Designing an antibody against a HigA antidote protein

The target was a bacterial addiction module antidote protein of the HigA family: MGVSRRTVNEVCTGKRTVTVETALMLAKVFDNTPDFWLNLQRRNDIWNVFHIPEKKARIDKARPLRDAFAGV

The starting antibody Fv, numbered sequentially along each chain, was: VH: QVQLVQSGGGVVQPRRSLRLSCAASGFTFSSYYMHWVRQAPGKGLEWVAVIWDNGINKYYADSVKGRFTVSRDNSKNTLYLQMNSLRAEDTSVYYCAREMKVTGSSGGFILALDTWGQGTLVTVSS VL: QPVLTQPPSASGSPGQRVTISCSGSSSLFVAVAVNWYQQLPGTAPKLLIYSNNKRPSGVPDRFSGSKSGTSASLAISGLQSEDEAVYYCAAPGLNDPNEVVFGGGTKLTVL

Predicted starting complex, target first:
């Protein structure tokens, strides 16, 4: 079960990416679900994207599919 | 000044509905995850729901799933809790709360509620 | 069952130091941040300690937090009558990082 305390701490503070392999290992180590660890990563990723102005600007340019059809 | 002001509570009969409101000021509401937490009379705190800043990702305690809906209107700086099919055990003071953002760090997960509304009493009784 | 266990009550005299424990039943508690809330009578909860041991602006340094293994502790030194409140620990839920789990609360009486 070679997961260091540093790795766990960095995952929980958002300093380390959670891969699927790491999520499966962490779920086994902590007796919870891989989804906990993957969702932790996803919370951080979504937050970070919205706080990077260039990335937010690209997302804001996307249009819902319903608006594309409404313009037809 | 960061502030959350709640409204919409009251006394309702079982199986009825009620909507709570939580108006935010003094911060960029659209950048924060928002929570509902309740407290039954004389009891401890119970987490109810969270809605992410995108208004789309929503998560609920098992005790309210399928009956309560959290929502937000970022243009009005307002958080809502729609409570349907109310039961006597839903009687509580309901708090809205803001999830803390980690300032000055490279992201992180703390899940701390740094600002709370004043609370709104909901009483579900015959 | 509660995931986070706190003693239901604690007491101390003015000027003394009191500690309040919070025990996690899951090994996840080792990995996650623990937060503490103070609820004064008739008021909303207030964030007192976050990320195990950090104080928000405006919280006196006589409040401190620590965590070791599956146990967290809130310490209050120089106890004052206005510290009489209920104290809650909190952490993420076992299977969902979006969920907050609170301890049962500890009622602190200042004698």
């Amino acid at each position: 079960m070679g997961v260091s305390r540093r790795t766990v701490n960095e995952v929980c503070t958002g300093k380390r990416t959670v891969t699927v392999e790491t999520a499966l290992m962490l779920a086994k180590v902590f007796d919870n679900t891989p989804d906990f660890w993957l969702n932790l990563q996803r919370r951080n990723d979504i937050w970070n994207v919205f706080h990077i102005p260039e990335k937010k600007a690209r997302i804001d340019k996307a249009r819902p599919l319903r608006d594309a059809f409404a313009g037809v | 000044q960061v502030q959350l002001v709640q409204s919409g509570g009251g006394v309702v009969q079982p199986r009825r509905s009620l909507r709570l409101s939580c108006a935010a000021s003094g911060f960029t509401f659209s950048s924060y995850y928002m929570h509902w937490v309740r407290q039954a009379p004389g009891k401890g705190l119970e987490w109810v729901a969270v809605i992410w800043d995108n208004g789309i990702n929503k998560y609920y305690a098992d005790s309210v799933k399928g009956r309560f809906t959290v929502s937000r209107d970022n243009s009005k700086n307002t958080l809502y809790l729609q409570m349907n099919s109310l039961r006597a055990e839903d009687t509580s003071v309901y708090y809205c709360a803001r999830e803390m953002k980690v300032t000055g760090s490279s992201g992180g997960f703390i899940l701390a509620l740094d600002t709370w509304g004043q609370g709104t009493l909901v009483t579900v009784s015959s | 069952q509660p995931v986070l266990t706190q003693p239901p009550s604690a007491s101390g005299s003015p000027g003394q130091r009191v500690t309040i424990s919070c025990s996690g039943s899951s090994s996840l508690f080792v990995a996650v941040a623990v937060n503490w809330y103070q609820q004064l009578p008739g008021t909303a909860p207030k964030l007192l300690i976050y990320s195990n041991n950090k104080r928000p602006s405006g919280v006196p340094d006589r409040f401190s937090g620590s965590k070791s293994g599956t146990s967290a502790s809130l310490a209050i030194s120089g106890l004052q009558s206005e510290d009489e409140a209920v104290y809650y620990c909190a952490a993420p839920g076992l299977n969902d990082p979006n969920e907050v789990v609170f301890g049962g609360g500890t009622k602190l009486t200042v004698l």

All structures and outcomes described here were predicted by computer, and none was measured.

1. Heavy Y33F removed the hydroxyl from a CDR-H1 tyrosine that lay against target R43. The result was a better predicted binder, and the substitution was kept. The phenylalanine touched target I46 and W47 as well as R43, suggesting that a fully nonpolar ring settled more easily into this hydrophobic patch.

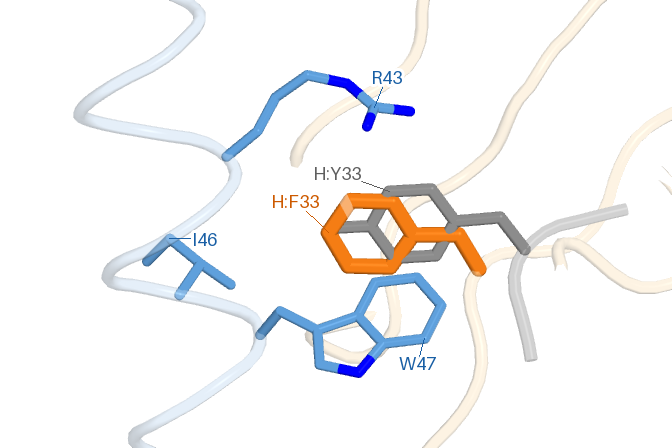
Heavy Y33F is shown with the old side chain in gray, the new one in orange, and target R43, I46 and W47 in blue. Throughout, dashed lines are the polar contacts of just the one model drawn; the text follows the consensus of the predictions, so the two can differ.

2. Heavy S105H+S106A+G108F changed CDR-H3, where both serines grazed target T13 and the glycine made no lasting contact. This design was a poorer predicted binder. Heavy F108 reached target N44 and W47, but contacts elsewhere with target R42, W47 and F50 disappeared. The added bulk may have disturbed the fit, though no substitution could be singled out.

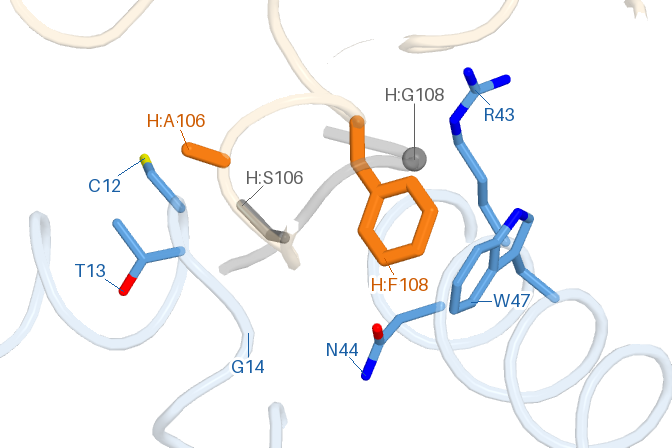
Heavy G108F and S106A are shown near target C12, T13, G14, R43, N44 and W47.

3. Heavy F33Y+K101R with light L28S altered both chains. Heavy F33 had touched target R43, I46 and W47; heavy K101 had rested on target W47 and hydrogen-bonded to N48; light L28, in CDR-L1, had lain against target F36 and W37. A poorer predicted binder resulted. The antibody shifted, the tyrosine missed I46, and the arginine found no stable partner. The serine traded the leucine's aromatic neighbors for target N32 and a backbone hydrogen bond with F30. Lost hydrophobic contact was a plausible cause.

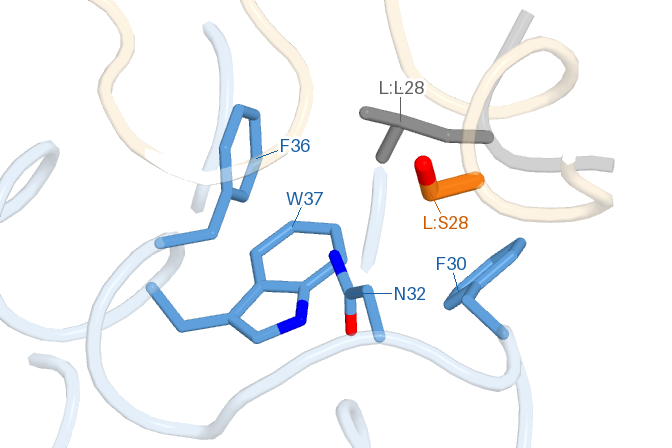
Light L28S is shown with target F30, N32, F36 and W37.

4. Light L28D put an aspartate in place of the leucine beside target F36 and W37. The design was a far poorer predicted binder than the best design so far, and could not be placed reliably on the target. A carboxylate is costly to remove from water, and these aromatic rings probably offered little in return.

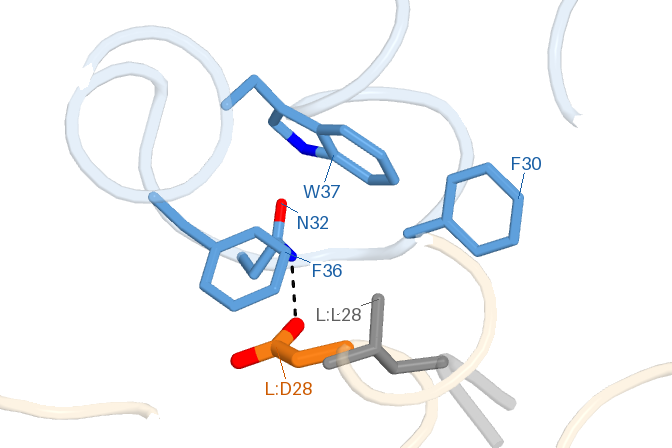
Light L28D is shown with target F30, N32, F36 and W37.

5. Heavy K101R, now alone, replaced the CDR-H3 lysine that touched target W47 and hydrogen-bonded to N48. Predicted binding was essentially unchanged, and the lysine stayed. The arginine kept the W47 contact without the hydrogen bond. Either long, positive side chain apparently served, so this substitution by itself was unlikely to explain design 3.

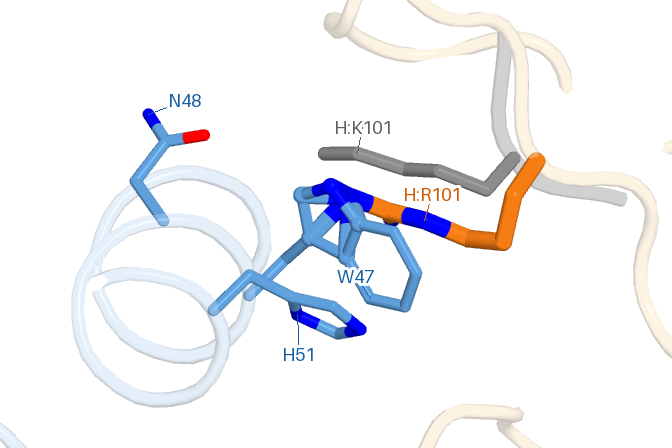
Heavy K101R is shown with target W47, N48 and H51.

6. Heavy W52Y reduced the size of a CDR-H2 ring that covered target R42, R43 and I46. It made neither a better nor a poorer predicted binder and was not adopted. The tyrosine retained R43 and I46, which suggested that the contact with R42 was dispensable.

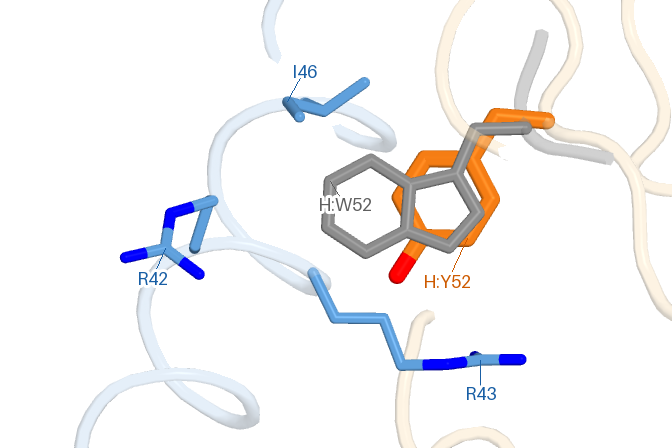
Heavy W52Y is shown with target R42, R43 and I46.

7. Heavy F33Y+L111I with light L28N changed the ring on target R43, I46 and W47, a CDR-H3 leucine that brushed R43, and the leucine on target F36 and W37. Together they gave a poorer predicted binder. The tyrosine held only W47, and the isoleucine had no consistent contact. The asparagine kept F36 and hydrogen-bonded to target N32 and T33, but lost W37. The new polar bonds may not have repaid the lost packing, although the accompanying reversal of design 1 prevented a clean reading.

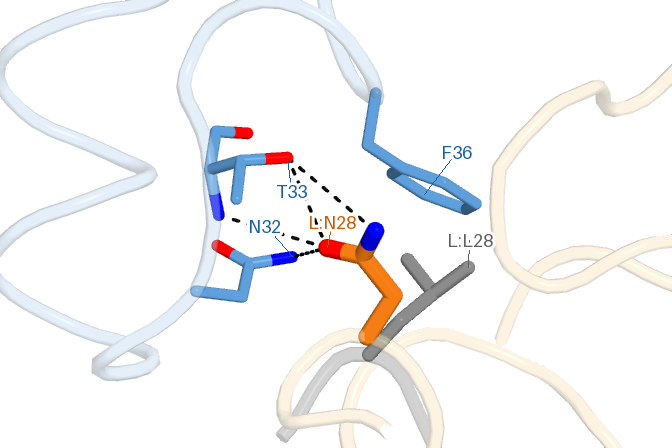
Light L28N is shown with target N32, T33 and F36, with the old binder laid onto the new pose.

8. Heavy F33D exchanged the ring against target R43, I46 and W47 for a short acid. This was a much poorer predicted binder, with no dependable binding position. Although an aspartate might in principle pair with R43, the site seemed to need a nonpolar surface to cover I46 and W47.

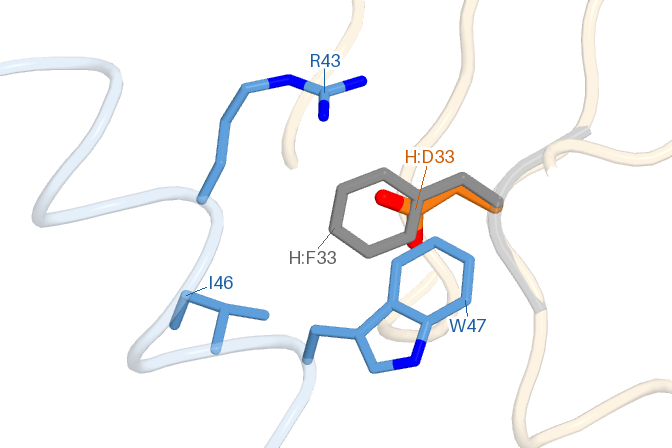
Heavy F33D is shown with target R43, I46 and W47, with the variant laid onto the earlier design's pose.

9. Heavy S106G with light A31G+N95Y replaced a serine that skimmed target T13, an alanine against target F30, and a CDR-L3 asparagine that touched target T33 and hydrogen-bonded to its backbone. The combination proved a far poorer predicted binder. No trustworthy complex emerged, so contacts could not explain the loss. The glycines may have loosened their loops, or the tyrosine may have been hard to accommodate.

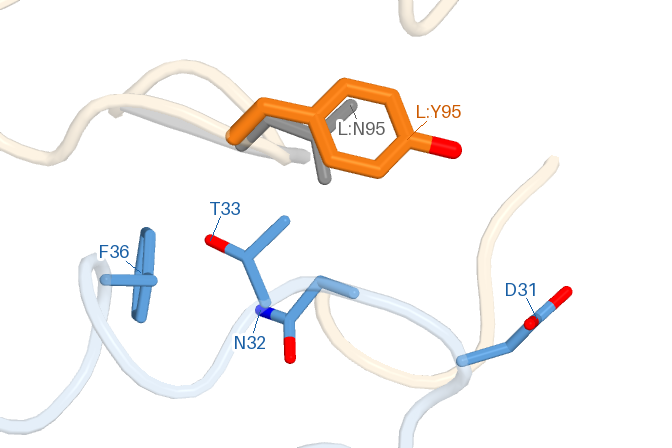
Light N95Y is shown with target D31, N32, T33 and F36.

10. Heavy W52F returned to the tryptophan on target R42, R43 and I46. The design was about as good a predicted binder as the best design so far, which remained design 1. Like tyrosine, phenylalanine kept R43 and I46. An aromatic face therefore seemed sufficient here, with or without a polar group.

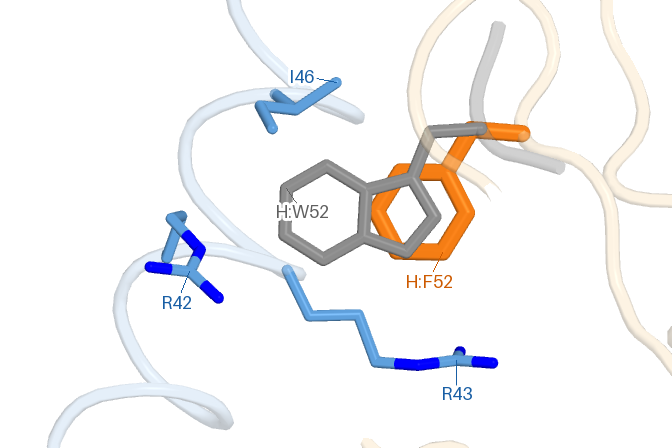
Heavy W52F is shown with target R42, R43 and I46.

11. Heavy F109I substituted a branched aliphatic side chain for the CDR-H3 ring that lay on target C12 and L40. It yielded a poorer predicted binder. The isoleucine touched only L40, and the contacts of CDR-H1 and CDR-H2 rearranged. Hydrophobicity alone was apparently not enough, and the reach and flat shape of the ring probably mattered.

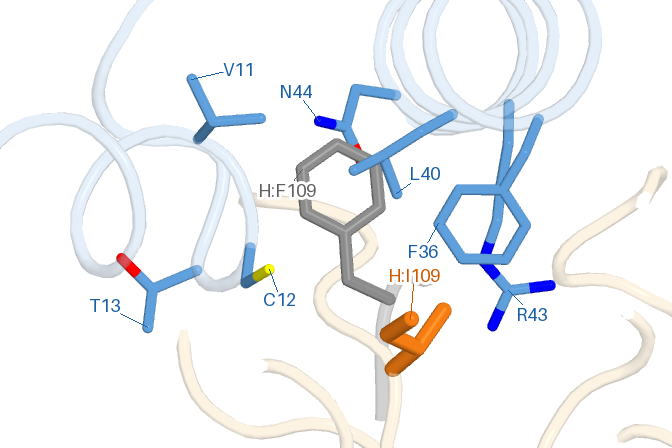
Heavy F109I is shown with target residues including C12, F36, L40 and R43.

12. Heavy D53S removed the charge from a CDR-H2 residue beside target F50. This made a better predicted binder, which became the best design so far. The serine still touched F50, and no new contact accounted for the gain. A neutral side chain may simply have been easier to shield from water next to an aromatic ring.

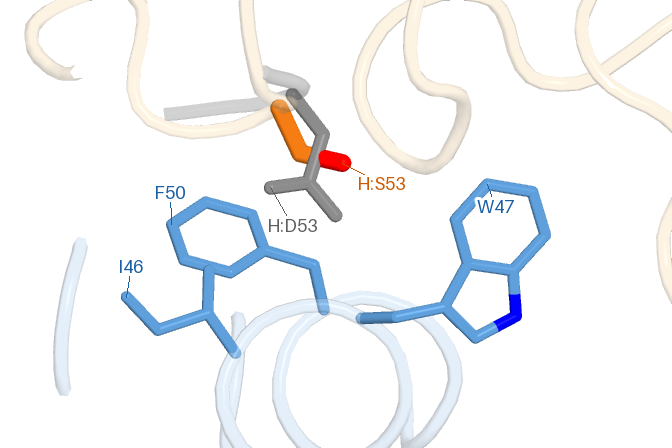
Heavy D53S is shown with target I46, W47 and F50.

13. Heavy Y32T+M100K with light P97F replaced a tyrosine on target W47, a methionine at the edge of that same ring, and a CDR-L3 proline set against target F36, N39 and L40. The design came out a far poorer predicted binder. Both new heavy residues only grazed W47, and the phenylalanine lost N39. Thinner coverage of W47 and the loss of proline's backbone constraint could each have contributed.

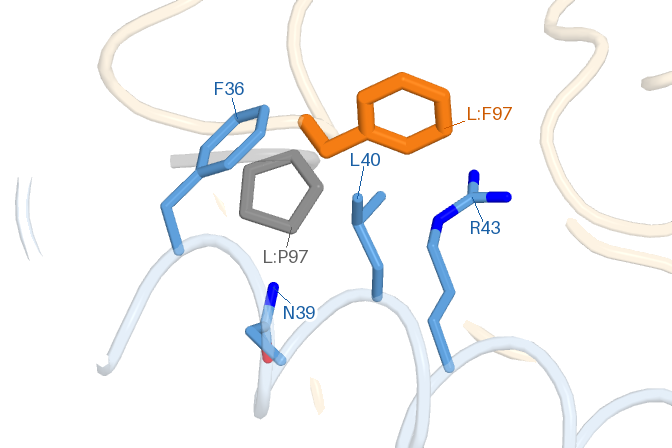
Light P97F is shown with target F36, N39, L40 and R43.

14. Heavy W52Y with light L94S+N95R changed the tryptophan on target R42, R43 and I46 and two CDR-L3 residues. Light L94 had touched target N32 and hydrogen-bonded to it through its own backbone, while light N95 had bonded to the backbone of target T33. The outcome was a better predicted binder, and all three substitutions were carried forward. The tyrosine kept R43 and I46, the serine kept the backbone bond, and the arginine lightly touched target D31, N32, T33 and F36. Since heavy W52Y alone had been neutral, the gain probably involved the light substitutions, but the contacts did not explain it. Polar side chains may have suited this polar target loop.

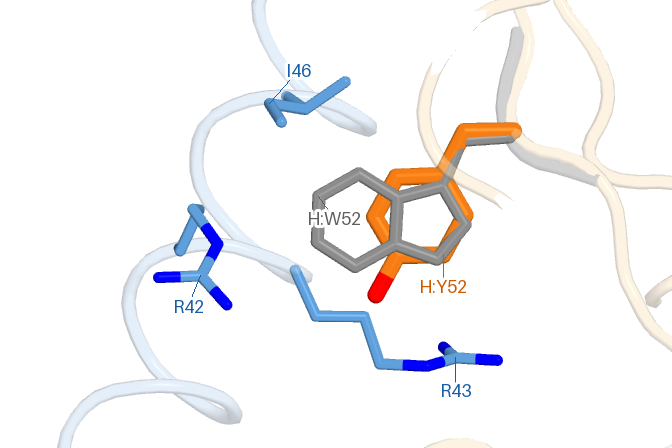
Heavy W52Y is shown with target R42, R43 and I46.

15. Heavy E99K reversed the charge of a CDR-H3 glutamate that formed a salt bridge with target R43 and touched W47. A much poorer predicted binder followed, for which no convincing complex was found. The likely reason was that an attraction to R43 had been replaced by repulsion between two positive charges.

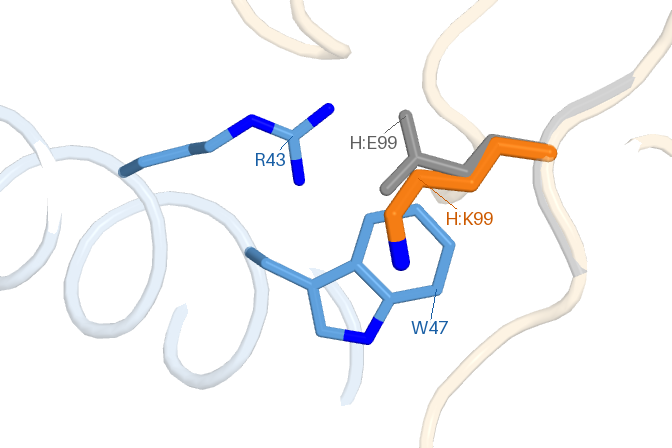
Heavy E99K is shown with target R43 and W47, with the variant laid onto the earlier design's pose.

16. Heavy F33W enlarged the ring that touched target R43, I46 and W47. The design was a poorer predicted binder than design 14. The tryptophan missed I46, as tyrosine had, and nearby heavy S30 and S31 lost their hydrogen bonds to target K56 and the F50 backbone. The larger ring probably fitted less well and displaced part of CDR-H1.

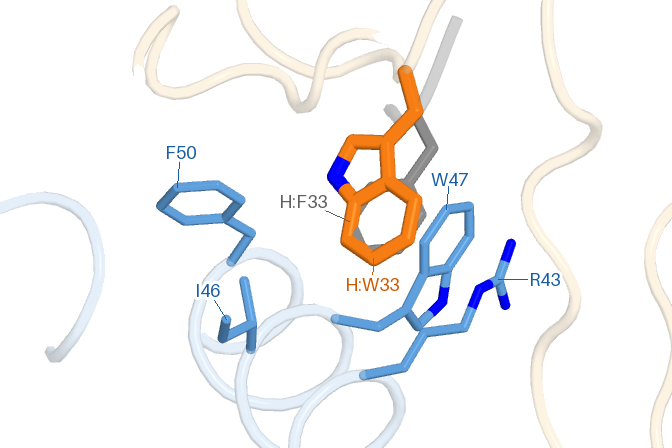
Heavy F33W is shown with target R43, I46, W47 and F50.

17. Heavy S30Y+L111K with light P97Y replaced a serine hydrogen-bonded to target K56, a leucine on target R43, and the proline that lay on target F36, N39 and L40 and bonded to R43 through its backbone. These substitutions produced a far poorer predicted binder. Both tyrosines touched the target, but those two hydrogen bonds and the N39 contact were gone. The lysine lay against R43, where like charges may have repelled. As in design 13, an aromatic residue had replaced the proline, though never in isolation.

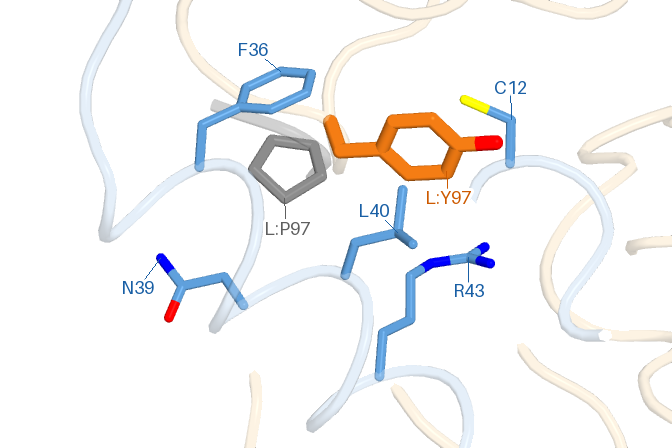
Light P97Y is shown with target C12, F36, N39, L40 and R43.

The best design overall was design 14, a far better predicted binder than the starting antibody, with a confidently modelled interface. It carried heavy Y33F+W52Y+D53S and light L94S+N95R: VH: QVQLVQSGGGVVQPRRSLRLSCAASGFTFSSYFMHWVRQAPGKGLEWVAVIYSNGINKYYADSVKGRFTVSRDNSKNTLYLQMNSLRAEDTSVYYCAREMKVTGSSGGFILALDTWGQGTLVTVSS VL: QPVLTQPPSASGSPGQRVTISCSGSSSLFVAVAVNWYQQLPGTAPKLLIYSNNKRPSGVPDRFSGSKSGTSASLAISGLQSEDEAVYYCAAPGSRDPNEVVFGGGTKLTVL

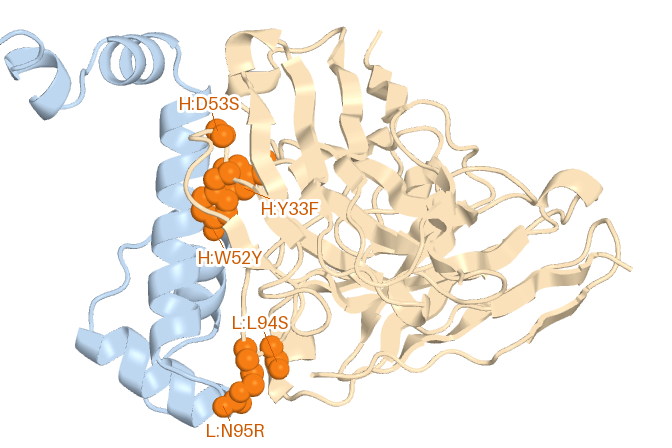
The final complex is shown with the target in pale blue, the binder in pale orange, and side chains that differ from the start as orange spheres.

The predictions favored a binder built around target R43 and the hydrophobic surfaces beside it. Heavy E99 supplied the opposing charge, while phenylalanine at heavy 33 covered target R43, I46 and W47 and was preferred to tyrosine, tryptophan or aspartate. Heavy 52 accepted all three aromatic residues tried, heavy 101 accepted lysine or arginine against target W47, and heavy 53 did better with a neutral serine beside target F50. Heavy F109 suited target C12 and L40 better than isoleucine did.

On the light chain, the predictions favored hydrophobic L28 against target F36 and W37. Less certainly, because these positions changed only in combinations, they favored keeping light P97 and placing polar residues at light 94 and 95 near target D31 to T33. The clearest things to avoid were an acid on either hydrophobic patch and a positive charge in place of the glutamate facing target R43.